The target is a DUF1987 domain-containing protein from Crocinitomicaceae.

Target sequence: MENLVIKGSDKTPHFNMQPNGNISFGGVSMPEDAADFYFRIIDWISDYYRNPSTKTDITVSFKYLNSSSSSMIFKIFHCLNNLHITGKTRVKCYWYYEKSDEMMKNYIERVMTYAEDIDFKVYPTDNILDAQAS

Starting antibody Fv, with VH and VL each numbered sequentially: VH: EVQLVESGGGLVQPGGSLRLSCAASGFTISNYAMHWVRQAPGKGLEWVASIFTGAGSISYADSVKGRFTISADTSKNTAYLQMNSLRAEDTAVYYCARNKQKEPHVPILLYWGQGTLVTVSS VL: DIQMTQSPSSLSASVGDRVTITCRASQSIGNLLAWYQQKPGKAPKLLIYSFGILQSGVPSRFSGSRSGTDFTLTISSLQPEDFATYYCQQAWELPVTFGQGTKVEIK

Predicted starting complex, target first:
Amino acid sequence: MENLVIKGSDKTPHFNMQPNGNISFGGVSMPEDAADFYFRIIDWISDYYRNPSTKTDITVSFKYLNSSSSSMIFKIFHCLNNLHITGKTRVKCYWYYEKSDEMMKNYIERVMTYAEDIDFKVYPTDNILDAQAS
Amino acid sequence: EVQLVESGGGLVQPGGSLRLSCAASGFTISNYAMHWVRQAPGKGLEWVASIFTGAGSISYADSVKGRFTISADTSKNTAYLQMNSLRAEDTAVYYCARNKQKEPHVPILLYWGQGTLVTVSS
Amino acid sequence: DIQMTQSPSSLSASVGDRVTITCRASQSIGNLLAWYQQKPGKAPKLLIYSFGILQSGVPSRFSGSRSGTDFTLTISSLQPEDFATYYCQQAWELPVTFGQGTKVEIK
Repeated sequence: MENLVIKGSDKTPHFNMQPNGNISFGGVSMPEDAADFYFRIIDWISDYYRNPSTKTDITVSFKYLNSSSSSMIFKIFHCLNNLHITGKTRVKCYWYYEKSDEMMKNYIERVMTYAEDIDFKVYPTDNILDAQAS
Repeated sequence: EVQLVESGGGLVQPGGSLRLSCAASGFTISNYAMHWVRQAPGKGLEWVASIFTGAGSISYADSVKGRFTISADTSKNTAYLQMNSLRAEDTAVYYCARNKQKEPHVPILLYWGQGTLVTVSS
Repeated sequence: DIQMTQSPSSLSASVGDRVTITCRASQSIGNLLAWYQQKPGKAPKLLIYSFGILQSGVPSRFSGSRSGTDFTLTISSLQPEDFATYYCQQAWELPVTFGQGTKVEIK
């Protein structure tokens, strides 16, 4: 299966989804049709289920998520939690957020509650850069 | 040992009302989305309503919207379905079901009750 | 709303047969599909979730696969206890929708 690479914009997040289990995404998410945008990510994860890497490391760095994007991220983490439960891979997530962003902090706590089997490491930071947006 | 026990079904005339109960044990009802799914005699499964008290979200099928009300009493660990303005097409076995996981946005129904029959007939 | 179209609506098979049931979603649902088994007078029982992950306690003769919006439930060697009605269900969005069911009967 192939890498899925999506270049971010001022309204849409970046993604780097590698079959070797290195996954990263973040930036600003307010696409006009969140389901249409995020469907390709969920499709990629569905194909990855067939033969995942023994380790899956996820790095997340959202600056902003609108309501419809937040719903899609819940679905993505639901899929990743189920993948971890299969025992075919170990899923670990490193989530960076701006330490002044209480809304993102509360959102991350809800994701961790729902995707309870994933090992999360959460890092408040002074500056969240969209290094993947070019 | 998760258990769901429905009650409150029976025979009712069109335009009447019934309240169904789903008594839950083995888990705390506020941690999982709860669903009502019905099955008319000889027919397939039809989702009716969902509630997740943890985030205060409620949803209904269009066929029951405005007539049915889903609720929960967390102190009694019980979900309810108030059915008003009943019609013949509401005749079905009504199942209570719980989400598999605490994730409320993906309704996969792992635990089901035995069902309670509602018959709407004149 | 997302429609789930199952085929066939019924089939007759013998013990030991390979049985295949197909479910098509009217739009993309990712991997968020479940399969249920229901016997007469009983509640549905979850067999498979995320299209291909077996629920705990479900025999390995059951399997699920996906091609685009087409999902398949396979019973590799039908057993007497497998005569039942099978439903697919999408879990992508509300309203939750089920296929119309496939009745598997003894030939």

All structures and changes in binding described here are computational predictions rather than experimental observations.

Round 1 makes VH Pro104→Leu / VL Glu93→Asp. The proline, in CDR-H3, rests against target Tyr114, while the glutamate, in CDR-L3, has no lasting contact. The pair is predicted to be beneficial and becomes the parent, the design on which further mutations are made. Neither new residue steadily touches the target. Instead, VH Gln101 trades its hydrogen bond to target Asn82 for one to the Tyr114 backbone, while VH Phe52 leaves Tyr114 and VH Lys102 loses a salt bridge. Removing the proline may let the loop settle differently, though neither mutation can be credited alone.

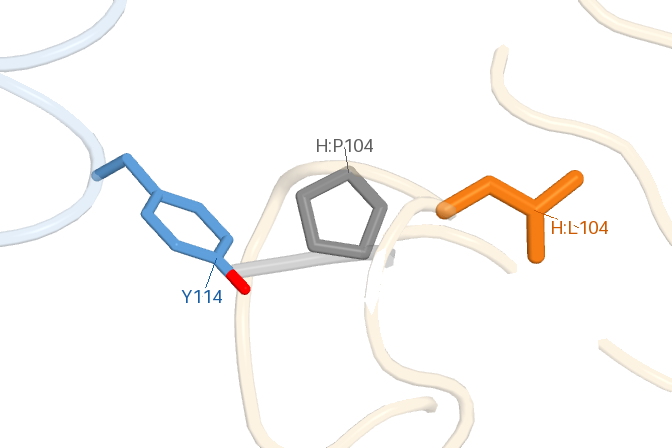
VH Pro104→Leu beside target Tyr114, with the old side chain gray, the new one orange and the target blue. Each close-up shows one of several predicted models, with close polar atoms joined by dashes; the text follows the consensus of the predictions, so the two can differ.

Round 2 tries VH Glu103→Arg / VL Leu32→Phe. The CDR-H3 glutamate forms a salt bridge with target Arg110 and touches Phe74 and Tyr114; the CDR-L1 leucine meets target Lys75. The prediction is strongly deleterious, so the parent stays. Although the phenylalanine reaches more of the target, the new arginine sits close to Arg110, and VH Gln101 and His105 lose hydrogen bonds. Turning a charge attraction into repulsion is the likely cost.

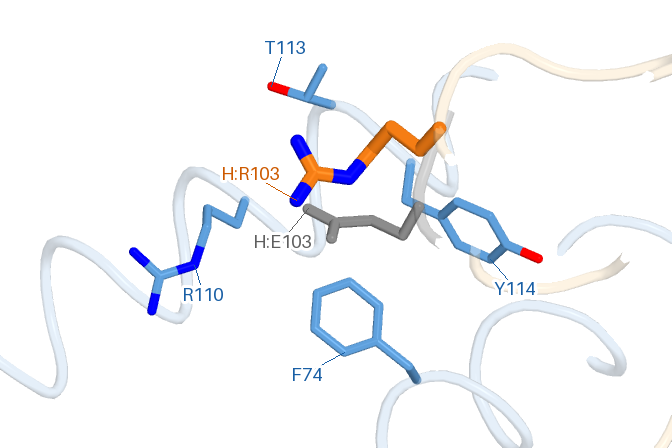
VH Glu103→Arg among target Phe74, Arg110, Thr113 and Tyr114.

In round 3, VH Lys102→Pro / VL Ile53→Phe replaces a CDR-H3 lysine lying against target Thr113 and a CDR-L2 isoleucine touching target Tyr49 and Asn82. This is predicted to be beneficial, and both mutations are kept. The proline meets target Tyr114, the phenylalanine extends the isoleucine's contacts to Thr86, and VL Asn31 gains a hydrogen bond to target Ser46. A stiffer loop and a broader aromatic surface could both contribute.

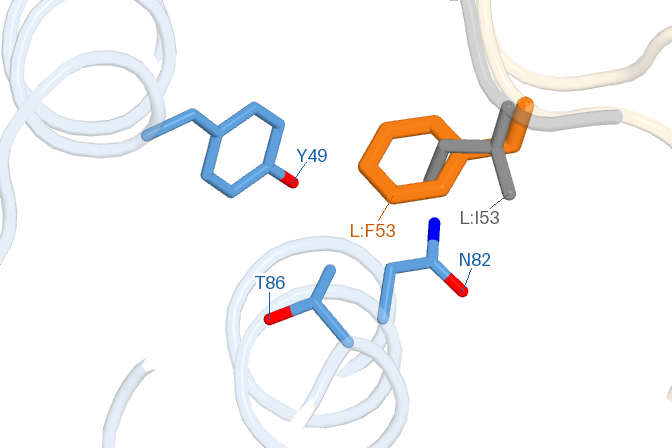
VL Ile53→Phe with target Tyr49, Asn82 and Thr86.

Round 4 brings VH Val106→Thr / VL Phe53→Asn. The CDR-H3 valine sits against target Lys75 and His78, and the phenylalanine spans Tyr49, Asn82 and Thr86. Predicted to be strongly deleterious, the pair is dropped. The antibody can no longer be placed reliably, so its new contacts are unknown. Both mutations put polar groups, which are costly to bury, where nonpolar ones had been.

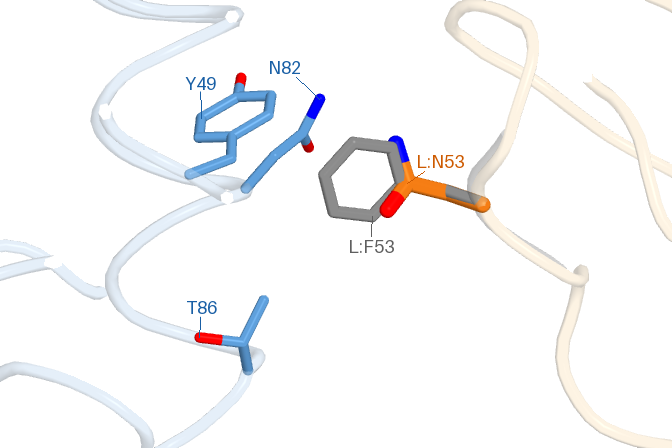
VL Phe53→Asn overlaid on the parent's pose, near target Tyr49, Asn82 and Thr86.

Round 5 tests VH Ala55→Glu / VH Val106→Ser. The alanine, in CDR-H2, only grazes target Arg110, while the valine contacts Lys75 and His78. The predicted effect is severely deleterious, and the parent stands. No dependable arrangement emerges to show whether the glutamate pairs with Arg110. Serine, smaller and more polar than valine, may give up useful packing.

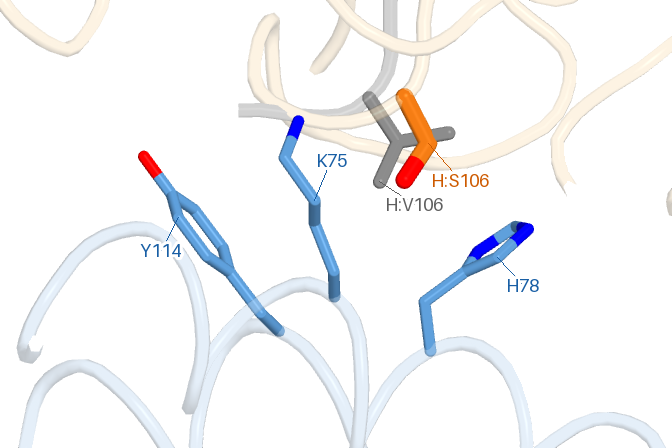
VH Val106→Ser with target Lys75, His78 and Tyr114.

Round 6 combines VH Pro102→Tyr / VL Phe53→Ser, changing the proline on target Tyr114 and the ring across Tyr49, Asn82 and Thr86. The variant is predicted to be strongly deleterious and is set aside. Its binding geometry is too uncertain to read. Lost loop rigidity, lost aromatic packing or both could be responsible.

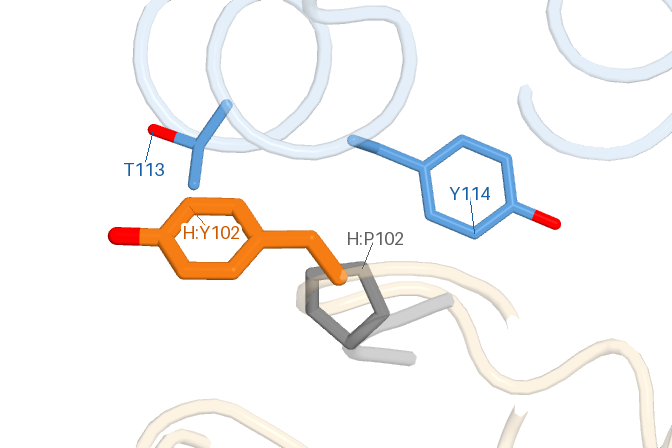
VH Pro102→Tyr overlaid on the parent's pose, beside target Thr113 and Tyr114.

Round 7 makes VH Ile108→Lys / VL Tyr49→His. The CDR-H3 isoleucine just brushes target His78, as the framework tyrosine does target Asn82. A strongly deleterious prediction leaves the parent in place. The lysine hydrogen-bonds to His78, but the antibody shifts, and VH Gln101 loses its packing on His78 and its hydrogen bonds to target Tyr114. The new bond seems to come at the expense of a more valuable network.

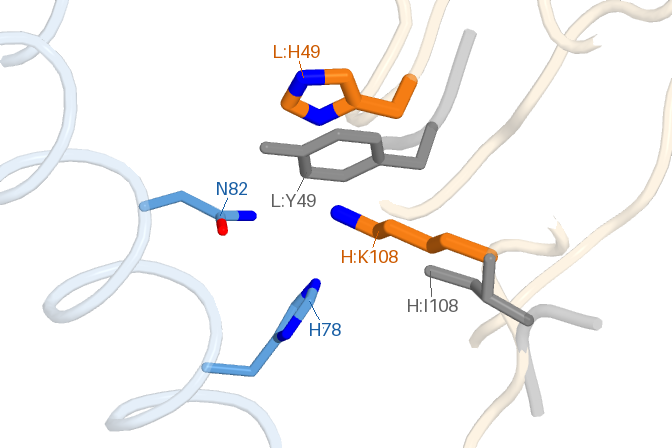
VH Ile108→Lys / VL Tyr49→His with target His78 and Asn82.

In round 8, VL Leu32→Phe / VL Ser50→Asn alters the leucine on target Lys75 and a CDR-L2 serine that hydrogen-bonds to target His78 and Asn82. The pair is predicted to be neutral and is not adopted. Asparagine preserves both bonds and phenylalanine adds contact with target His78 and Cys79, but VH Pro102 leaves target Tyr114, so gains and losses may cancel. Since VL Phe32 is tolerated here, VH Arg103 looks the likelier culprit in round 2.

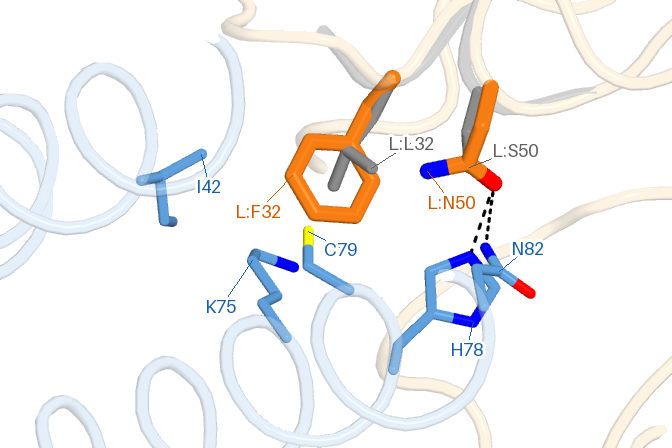
VL Leu32→Phe / VL Ser50→Asn among target Ile42, Lys75, His78, Cys79 and Asn82.

Round 9 tries VH Gln101→His / VH Ile108→Asn. The glutamine hydrogen-bonds to target His78 and to both the side chain and backbone of Tyr114; the isoleucine skims His78. The change is predicted to be highly deleterious and is discarded. With no trustworthy placement, contacts cannot explain it. Histidine may be unable to reproduce glutamine's bonds, or the isoleucine, now twice replaced by something polar, may support the loop.

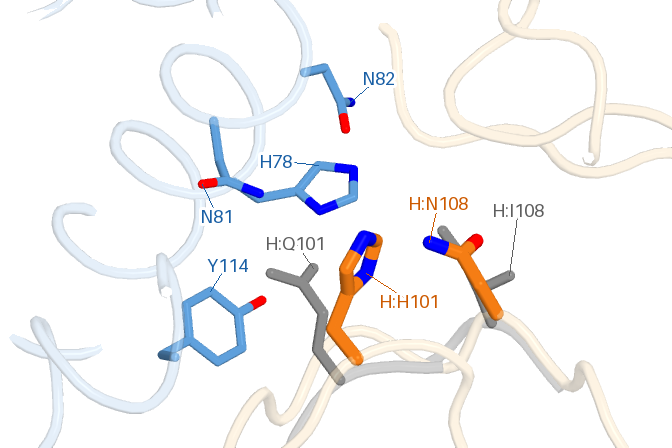
VH Gln101→His / VH Ile108→Asn overlaid on the parent's pose, with target His78, Asn81, Asn82 and Tyr114.

Round 10 pairs VH Val106→Thr / VL Phe53→Leu, revisiting the valine on target Lys75 and His78 and the ring on Tyr49, Asn82 and Thr86. The prediction is strongly deleterious, and the parent is retained. Threonine keeps the valine's contacts and hydrogen-bonds to target Tyr114, while VH Gln101 loses a bond to that residue. Leucine falls short of Thr86. Even these conservative changes may matter, through competition for a hydrogen bond and reduced reach.

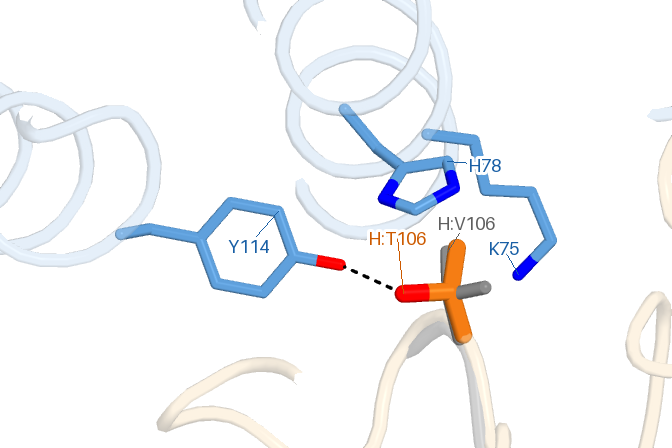
VH Val106→Thr beside target Lys75, His78 and Tyr114.

Round 11 changes the same two residues, with the same starting contacts, through VH Val106→Glu / VL Phe53→Met. This is predicted to be severely deleterious and is not kept. The modelled complex is unreliable, giving no evidence of a salt bridge to target Lys75. Burying a charge in valine's place may be costly, and flexible methionine may substitute poorly for a flat ring.

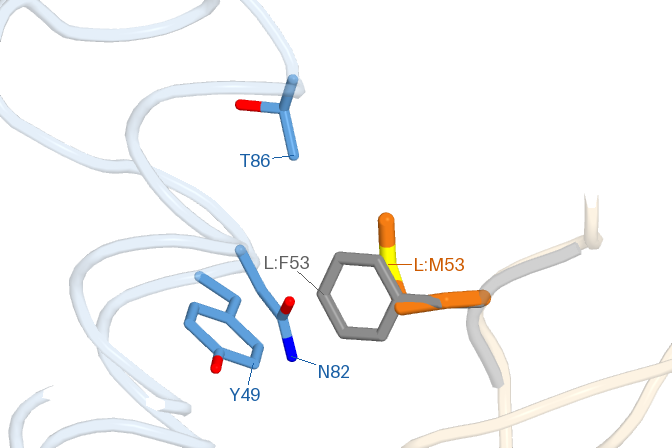
VL Phe53→Met overlaid on the parent's pose, near target Tyr49, Asn82 and Thr86.

Round 12 introduces VH Glu103→Asp / VL Gly30→Pro. The glutamate pairs with target Arg110 and lies along Phe74 and Tyr114; the CDR-L1 glycine scarcely reaches target Phe39. The result is predicted to be deleterious, so the parent stays. Aspartate keeps the salt bridge but loses Phe74. Proline meets target Phe39 and Ile42, while VL Ser28 and VH Gln101 lose contacts. The acid's length may matter alongside its charge, although proline could also strain its loop.

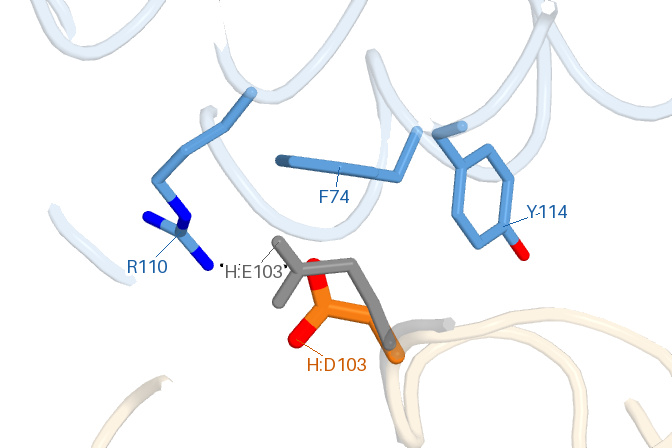
VH Glu103→Asp with target Phe74, Arg110 and Tyr114.

Round 13 makes VL Ile29→Lys / VL Asn31→Leu in CDR-L1. The isoleucine has no persistent target contact, and the asparagine hydrogen-bonds to target Ser46. Predicted to be beneficial, this variant becomes the parent. The lysine forms a salt bridge with target Asp33 and touches Asp36, while the leucine settles against Phe39, Ile42 and Asp43. Nearby, VL Tyr49 takes over the hydrogen bond to target Asn82 from VL Ser50. The loop now appears better matched, offering a positive charge to an acidic patch and a hydrocarbon to a largely nonpolar one.

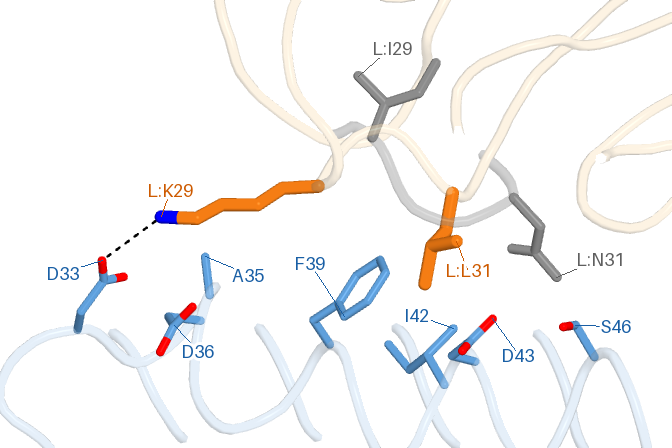
VL Ile29→Lys / VL Asn31→Leu among target Asp33, Asp36, Phe39, Ile42, Asp43 and Ser46.

Round 14 tests VL Leu31→Asn / VL Phe53→Ile, restoring the starting residues where leucine meets target Phe39, Ile42 and Asp43 and phenylalanine meets Tyr49, Asn82 and Thr86. The reversal is predicted to be strongly deleterious and is rejected. Asparagine only grazes the leucine's patch and isoleucine misses Thr86, although VL Trp92 picks up Phe39. This suggests that packing at one or both positions contributed to the earlier gains.

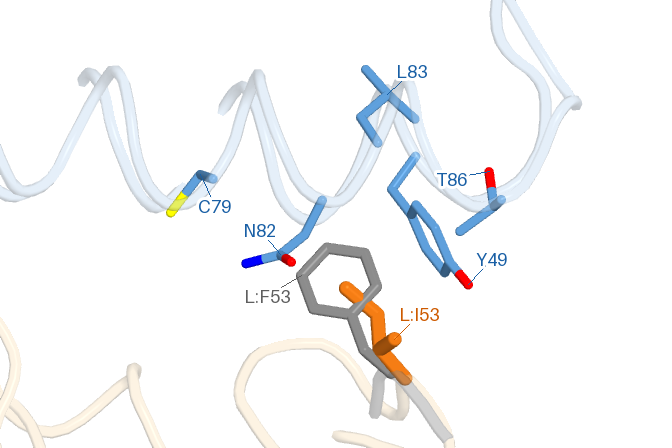
VL Phe53→Ile with target Tyr49, Cys79, Asn82, Leu83 and Thr86.

The best design is the parent from round 13, predicted to bind far better than the start and modelled with a confident interface. It carries VH Lys102→Pro / Pro104→Leu and VL Ile29→Lys / Asn31→Leu / Ile53→Phe / Glu93→Asp.

Final sequence: VH: EVQLVESGGGLVQPGGSLRLSCAASGFTISNYAMHWVRQAPGKGLEWVASIFTGAGSISYADSVKGRFTISADTSKNTAYLQMNSLRAEDTAVYYCARNKQPELHVPILLYWGQGTLVTVSS VL: DIQMTQSPSSLSASVGDRVTITCRASQSKGLLLAWYQQKPGKAPKLLIYSFGFLQSGVPSRFSGSRSGTDFTLTISSLQPEDFATYYCQQAWDLPVTFGQGTKVEIK

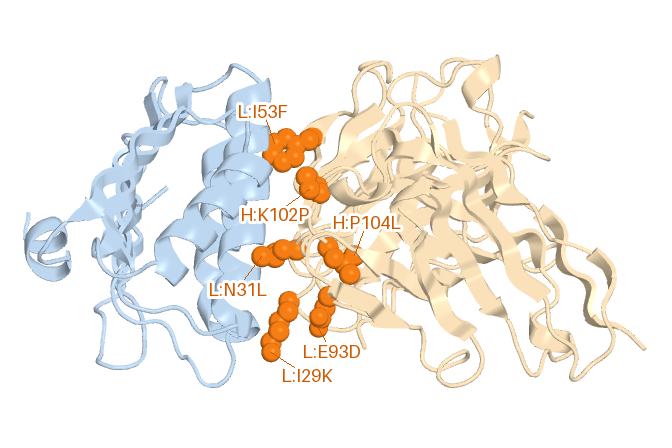
The whole final complex, with the target pale blue, the binder pale orange and side chains that differ from the start as orange spheres.

Against this mostly helical site, the predictions favor nonpolar packing supported by well-placed polar groups. In VH, that means Gln101 hydrogen-bonding to target His78 and Tyr114, a rigid Pro102, the long acidic Glu103 facing target Arg110, and a compact, nonpolar Val106 against target Lys75 and His78. In VL, they favor a positive Lys29 near target Asp33, a hydrophobic Leu31 on target Phe39 and Ile42, and an aromatic Phe53 reaching target Thr86. VH His105 and VL Phe51, Arg66 and Trp92 also carry the modelled interface, though no round varies them.

Because mutations come in pairs, each preference remains an inference. The predictions argue against a positive charge facing target Arg110, polar residues at VH 106 or 108, and nonaromatic replacements at VL 53. They also disfavor gaining new contacts at the cost of the hydrogen bonds made by VH Gln101.